Side-chain substitutions in a minibinder against NrdR

Target, the transcriptional repressor NrdR: MRCPYCSSEDSQVKDSRPAEDGNAIRRRRICPDCGGRFTTFERVQLRELMIIKKTGRKVPFDRDKLLRSFEIALRKRPVDRDRIERAVSGIVRRLESSGETEIPSEEIGLQVLEALKSLDDVAFVRYASVYRDFSHAEDFEKVIAEISAKIARDPSE

Starting binder, 91 residues: MNKEEKVEEVIEILKEKFKKFGEPYVYDDDGMIILEYEIPKFKGKGRYLESYNQEFKDEDDDDDDNIYLIGVTLEVENGKLKLYINVFEEF

Computed backbone of the complex, before any changes:
């Protein structure tokens, strides 16, 4: 490891310990040329996940896009940022542990939907609205008729 | 058509479909577009899962692979009908 102080490439590890709840290795290093001391962290870099779009194109998985989807669905909902981050991390771990390097876009959407189901019922409904194949006119006509009929039945008010 | 223009198109479609309830109050609540109608004689409440599922590309987005999805949900409570427009990114 190159020393950040004098650029010597001979820096040595003096101590290695688990860090970040076992998800990283913290290494204390010393440079023999300048005596400088510094710390490095070693983390697993898992395989890059590729997303297969509906078009068949492949793009890298984007964790920030996943987080934004949760944030949009959960607008004005009483769900802590920590719960959202854990849901995102849980999905990422599940995708990485599947053994697949290429994931269909639709599968990620379904996993978001399942996570929202346990987080908040309103957010679940918001997200589910983009996965249903409805005709525009027919989807609303029944609801409009139901509301209108209930209003008409109580004209004395 | 960019994202904002697409949302405006959906607003106009929803206004026409829900015309019998009058003119809505249209506002942005933390990035969520809401059409709110007063229906004071309606005493019940309910949440409806209805979809205006459209896929589109935002012409102002530099990433040609980004597809956006519009969803619409409805809520009736306290003499109000609210239509929520949400825009999500497809993965």

The site spanned a hydrophobic helical face of the target (Phe140, Val143, Ile144, Ile147), a helix bearing Val125 to Val130, and a region around Lys65 and Ile72 bordered by basic residues. All structures and effects on binding described here were computed, not measured. Each trial changed the incumbent, the best binder so far, and was compared with it.

1. S51V replaced a loop serine that hydrogen-bonded to the backbone of target Ser129 and touched Phe134. Predicted affinity fell. Valine met target Phe140 instead, and binder Arg47 lost its salt bridge to target Asp121. Without a hydroxyl, the loop probably lost an anchor it needed in this arrangement.

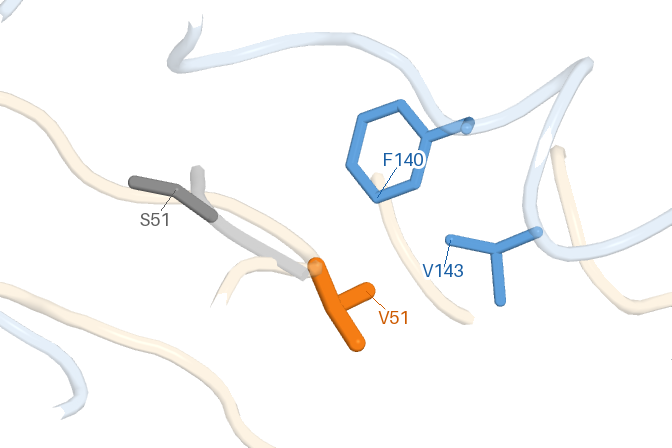
S51V near target Phe140 and Val143, with the old binder laid onto the new pose; in close-ups the old side chain is gray, the new one orange and target residues blue. Dashes in these pictures mark polar contacts in a single prediction; the discussion ignores those that don't recur across predictions.

2. S51I put a larger branched side chain in place of the same hydrogen-bonding serine. This was predicted to be damaging. Isoleucine also settled against target Phe140, suggesting that added nonpolar surface did not repay the lost bond. The starting design remained the incumbent.

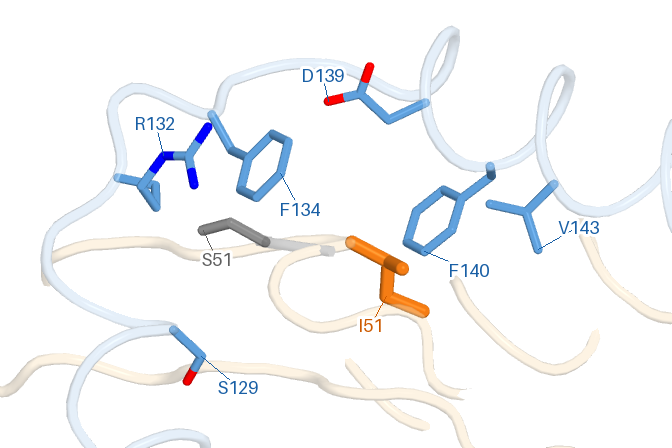
S51I with target Ser129, Phe134 and Phe140.

3. D65L removed a loop aspartate that lay against target Arg57 and Val59, forming a salt bridge with the arginine. Predicted affinity held steady, and the substitution was not kept. Leucine retained the Val59 contact, while binder Asp64 took over the salt bridge, which may have offset the loss.

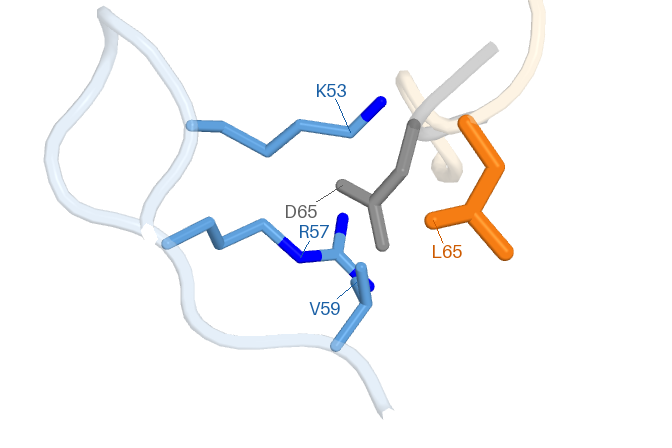
D65L with target Lys53, Arg57 and Val59.

4. L14I + D30N + L49F + F88G altered residues that touched, respectively, target Phe140; Arg75 and Lys76; the helix around Ser129; and Ile72, Ala73, Arg126, Tyr127 and Val130. The set was predicted to be severely damaging. No reliable binding arrangement emerged. Deleting the well-surrounded Phe88 ring was a plausible cause, but was not tested alone.

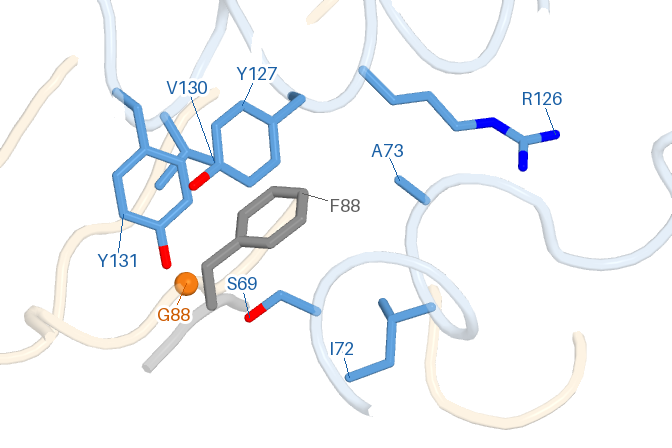
F88G with target Ile72, Arg126, Tyr127 and Val130.

5. K41E reversed the charge of a loop lysine resting against target Ile151. It was predicted to be tolerated, but was not adopted. Glutamate only grazed target Ile151 and Asp154, so this side chain seemed to contribute little.

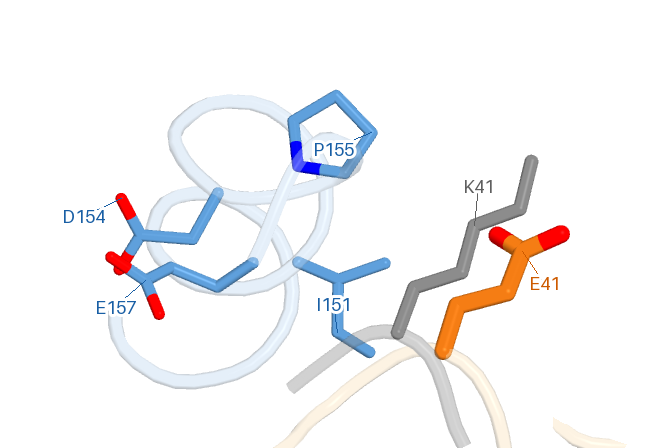
K41E with target Ile151 and Asp154.

6. K20L + D29S + L74M + N86S changed residues contacting target Ile144, Lys76 (by a salt bridge), Phe140 and Arg126, respectively. Predicted affinity fell sharply. Met74 reached target Phe140 and Ile147, but the other new side chains made only glancing contact, and binder Phe21 left target Ile144 and Ile147. These losses may have added up.

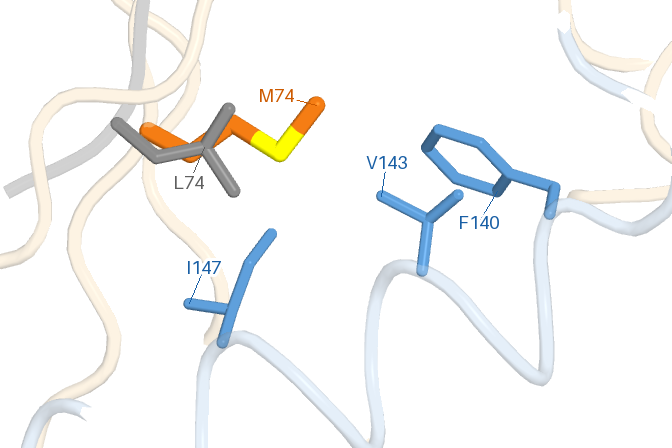
L74M with target Phe140, Val143 and Ile147.

7. D29Q + N66Y + E90Y + F91W removed salt bridges from Asp29 to target Lys76 and Glu90 to target Lys54, along with Asn66's hydrogen bond to target Lys65. It also enlarged Phe91, which nestled among target Lys65, Leu66, Ser105, Ile108, Gly109 and Val112. The combination was predicted to be damaging. The tyrosines formed new hydrogen bonds, but Trp91 lost target Ser105, Gly109 and Val112, and both terminal residues lost backbone bonds to target Lys53. Poorer fit and lost charge pairing were both possible causes.

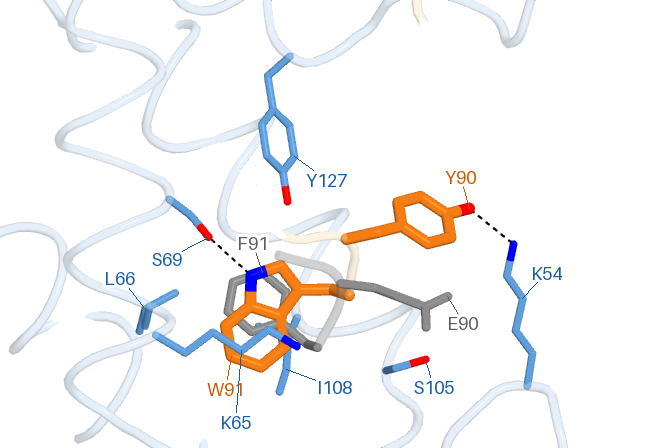
F91W + E90Y with target Lys54, Lys65, Leu66 and Ile108.

8. G31E + S51Q + T73Q + F88I affected Gly31, whose backbone bonded to target Arg75; Ser51, bonded to target Ser129; Thr73, against target Val125; and the ring beside target Ile72 and Tyr127. A large drop in affinity was predicted. Both hydrogen bonds disappeared, although Gln73 kept its contact. Ile88 reached only target Tyr127 and Val130, perhaps too small to replace the ring.

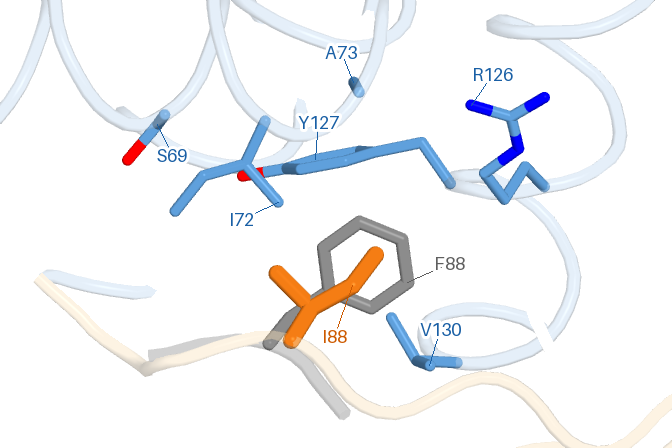
F88I with target Ile72, Ala73, Tyr127 and Val130.

9. K41V + F88A shortened the lysine on target Ile151 and the phenylalanine between the target's Ile72 and Tyr127 helices. The pair was predicted to be strongly damaging. Val41 skimmed Ile151, and Ala88 made no lasting contact. Since position 41 had already accepted glutamate, loss of the ring was the likelier cause.

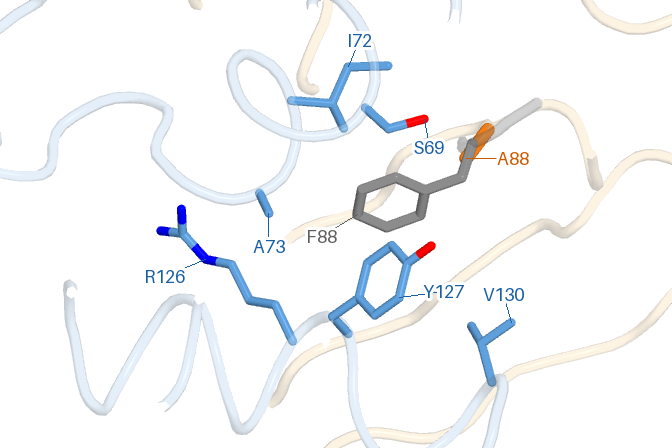
F88A with target Ile72, Ala73, Tyr127 and Val130.

10. E50L replaced a loop glutamate that lay on target Phe140 and Val143, close to the like charge of Asp139. Predicted affinity rose, giving a new incumbent. Leucine kept both hydrophobic contacts, and binder Leu49 and Ser51 formed backbone hydrogen bonds with target Glu138. Removing the repulsion probably let the loop settle against this acidic stretch.

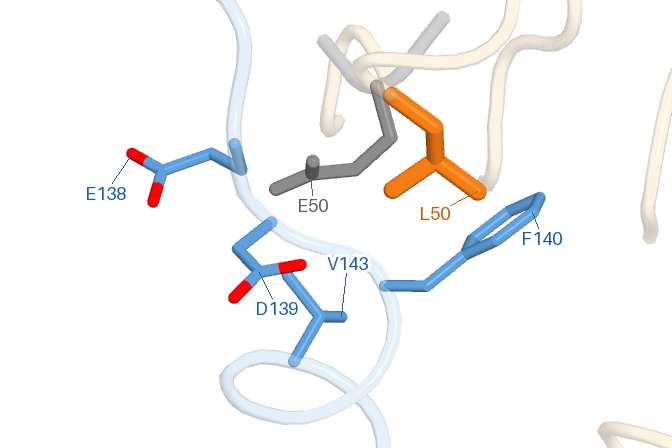
E50L with target Glu138, Asp139, Phe140 and Val143.

11. S51P + Y84F changed the serine now bonded through its backbone to target Glu138, and a tyrosine with no persistent target contact. The pair was predicted to be tolerated and was not retained. Pro51 leaned on target Asp139 and Phe140, while Phe84 stayed clear. With the Ser129 bond already gone, serine apparently mattered less.

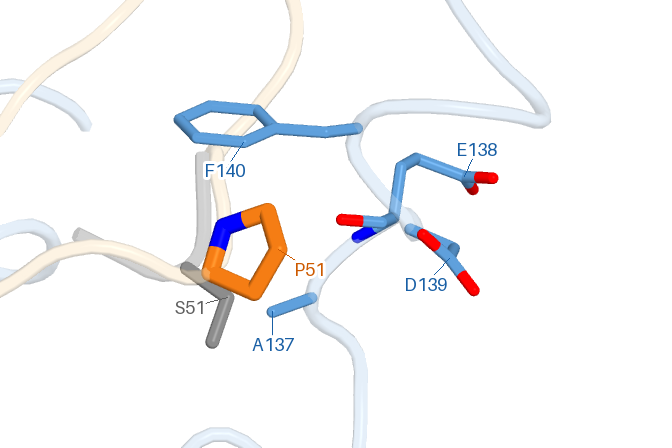
S51P with target Glu138, Asp139 and Phe140.

12. E38K + L49A + S51P + T73S changed Glu38, which lacked a stable contact; Leu49, against target Val125, Ala128, Ser129, Phe134 and Ala137; Ser51, which like Leu49 bonded to target Glu138; and Thr73, on target Val125. The set was predicted to be advantageous and became the incumbent. Ala49 kept target Ala128 and Ser129, Pro51 met Ala137, Ser73 stayed on Val125, and Lys38 remained off the interface. A smaller, stiffer loop may have fitted better, but the contacts did not explain the gain.

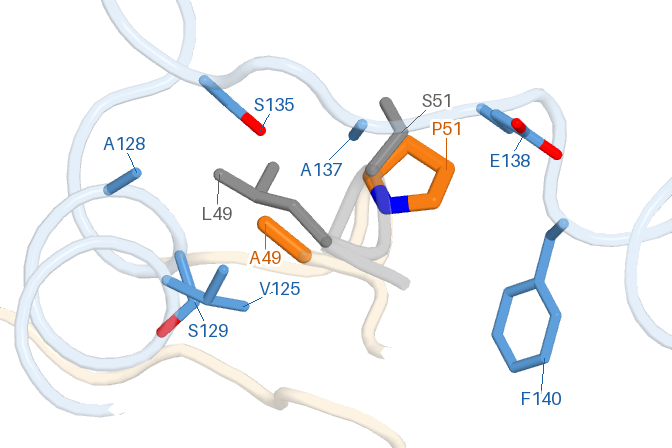
L49A + S51P with target Ala128, Ser129 and Ala137.

13. F21M + I39Q + F42I + L50Y altered Phe21, Ile39 and Phe42, which together covered target Ile144, Ile147, Lys150 and Ile151, and Leu50, on target Phe140. Predicted affinity scarcely moved, so the incumbent stood. Met21 kept only Ile151, and Gln39 and Ile42 disengaged. Tyr50 spanned target Phe140 and Ile144, possibly compensating.

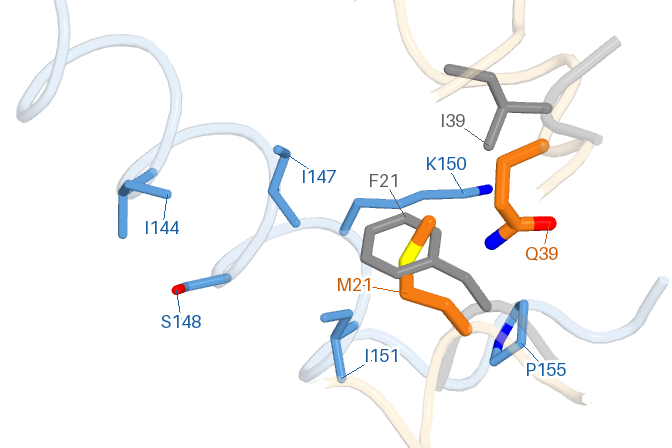
F21M + I39Q with target Ile144, Ile147 and Ile151.

14. F42L exchanged the loop ring lying on target Ile147, Lys150 and Ile151 for an aliphatic side chain. It was predicted to be tolerated, without displacing the incumbent. Leucine preserved those contacts, implying that aromaticity was unnecessary here.

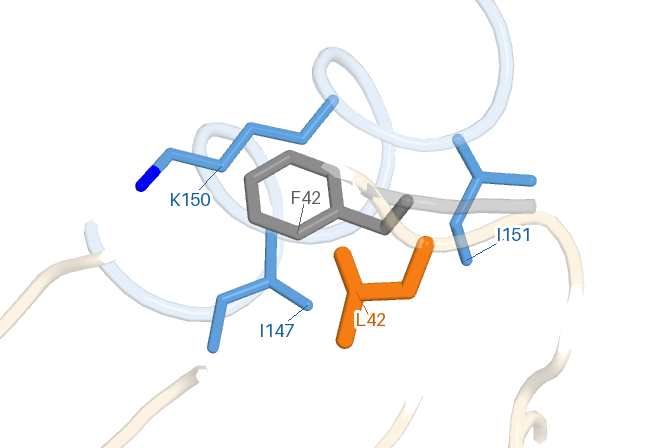
F42L with target Ile147, Lys150 and Ile151.

15. I70V trimmed a strand residue that only brushed target Val130. Predicted affinity was essentially unchanged, and isoleucine stayed. Valine made the same marginal contact, so the missing methyl group probably had little to do at the interface.

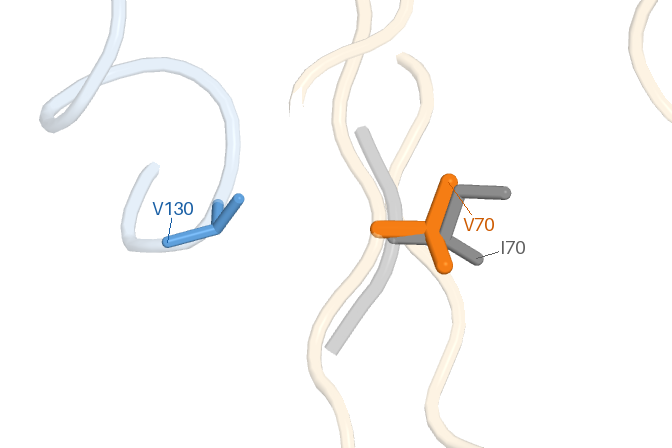
I70V with target Val130.

16. P51S + Y84F replaced the proline on target Ala137 and a tyrosine at the fringe of target Arg126. The predicted effect was neutral, and neither was kept. Ser51 hydrogen-bonded to target Asp139 and the backbone of His136, while Phe84 remained peripheral. Proline alone was therefore unlikely to explain the gain in trial 12.

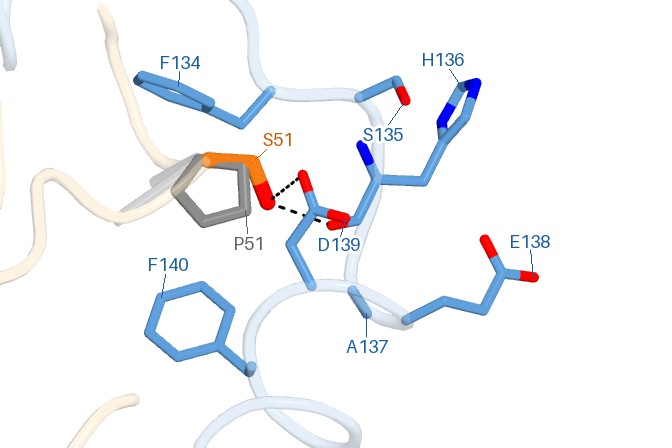
P51S with target Phe134, His136 and Asp139.

17. F21Q + Y48L + N86D + E90M changed Phe21, on target Ile144, Ile147 and Ile151; Tyr48, on target Val143; Asn86, beside target Arg126 and bonded to Ser129; and Glu90, whose backbone bonded to target Lys53 and Lys65. Predicted affinity fell steeply. Asp86 gained a salt bridge to Arg126 but lost Ser129, Met90 lost the Lys53 bond, and Gln21 and Leu48 hardly reached the target. Uncovering the hydrophobic helix may have contributed, though no substitution was isolated.

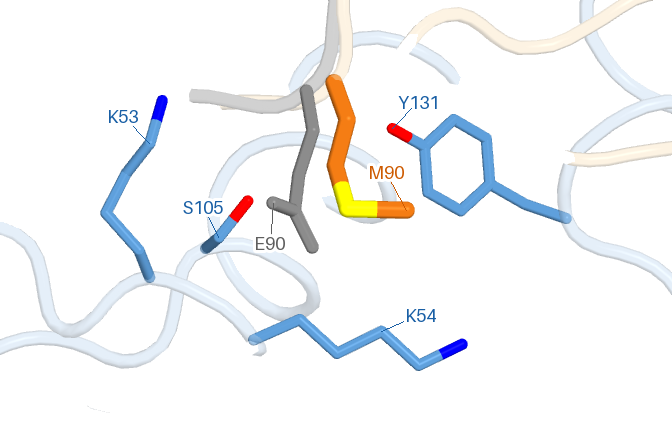
E90M with target Lys53, Lys54 and Ser105.

18. F42L + R47V replaced the ring on target Ile147, Lys150 and Ile151, and an arginine that paired with target Asp121 and touched Val122 and Val125. The pair was predicted to be advantageous and was carried forward. Leu42 kept only Lys150 and Val47 only Val125, while binder Lys41 and Lys43 gained backbone bonds to target Ala152 and Lys150. Because F42L alone had been neutral, R47V probably drove the gain, alone or in combination, perhaps by letting the neighbouring loop shift.

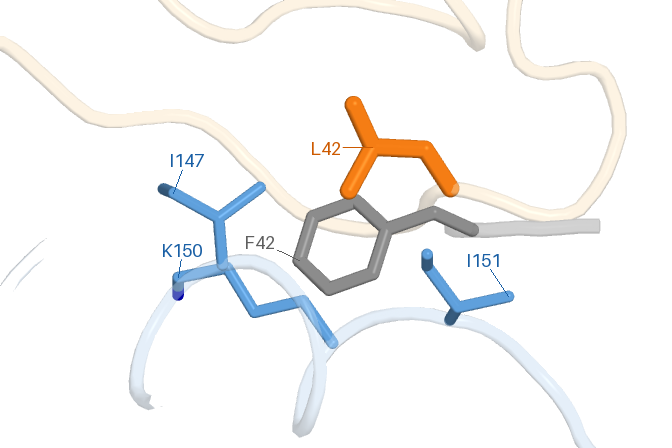
F42L with target Ile147, Lys150 and Ile151.

The best design overall carried E38K + F42L + R47V + L49A + E50L + S51P + T73S. Its interface was modelled with confidence, and its predicted affinity was far above the starting binder's.

Final binder: MNKEEKVEEVIEILKEKFKKFGEPYVYDDDGMIILEYKIPKLKGKGVYALPYNQEFKDEDDDDDDNIYLIGVSLEVENGKLKLYINVFEEF

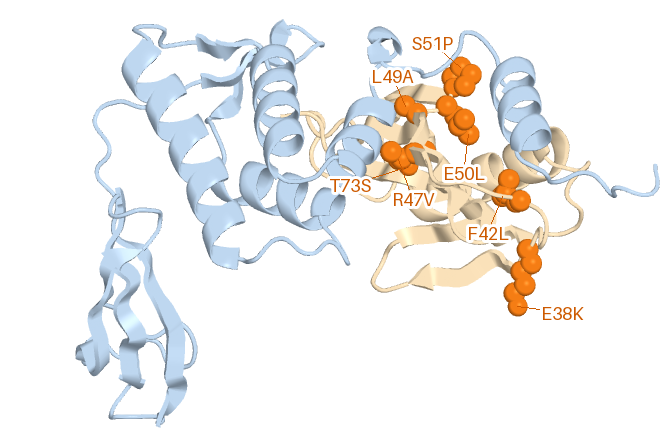
The final complex, with the target pale blue, the binder pale orange and side chains differing from the start as orange spheres.

The predictions favored keeping binder Phe88 between the target's Ile72 and Tyr127 helices and Phe91 against target Leu66, Ile108 and Val112, although neither was varied alone. They favored nonpolar cover for the target's Phe140 helix, supplied by binder Leu14, Phe18, Phe21 and above all an uncharged, hydrophobic residue at position 50. Compact side chains suited binder positions 47 and 49, and proline or serine suited 51. Acidic binder residues at 29 and 90 stayed paired with target lysines, whereas the side chains at 41, 42, 65 and 70 had some latitude. The changes to avoid were a negative charge beside target Asp139, valine or isoleucine at binder position 51 in the original loop, and combinations that shrank Phe88 or stripped several polar contacts at once.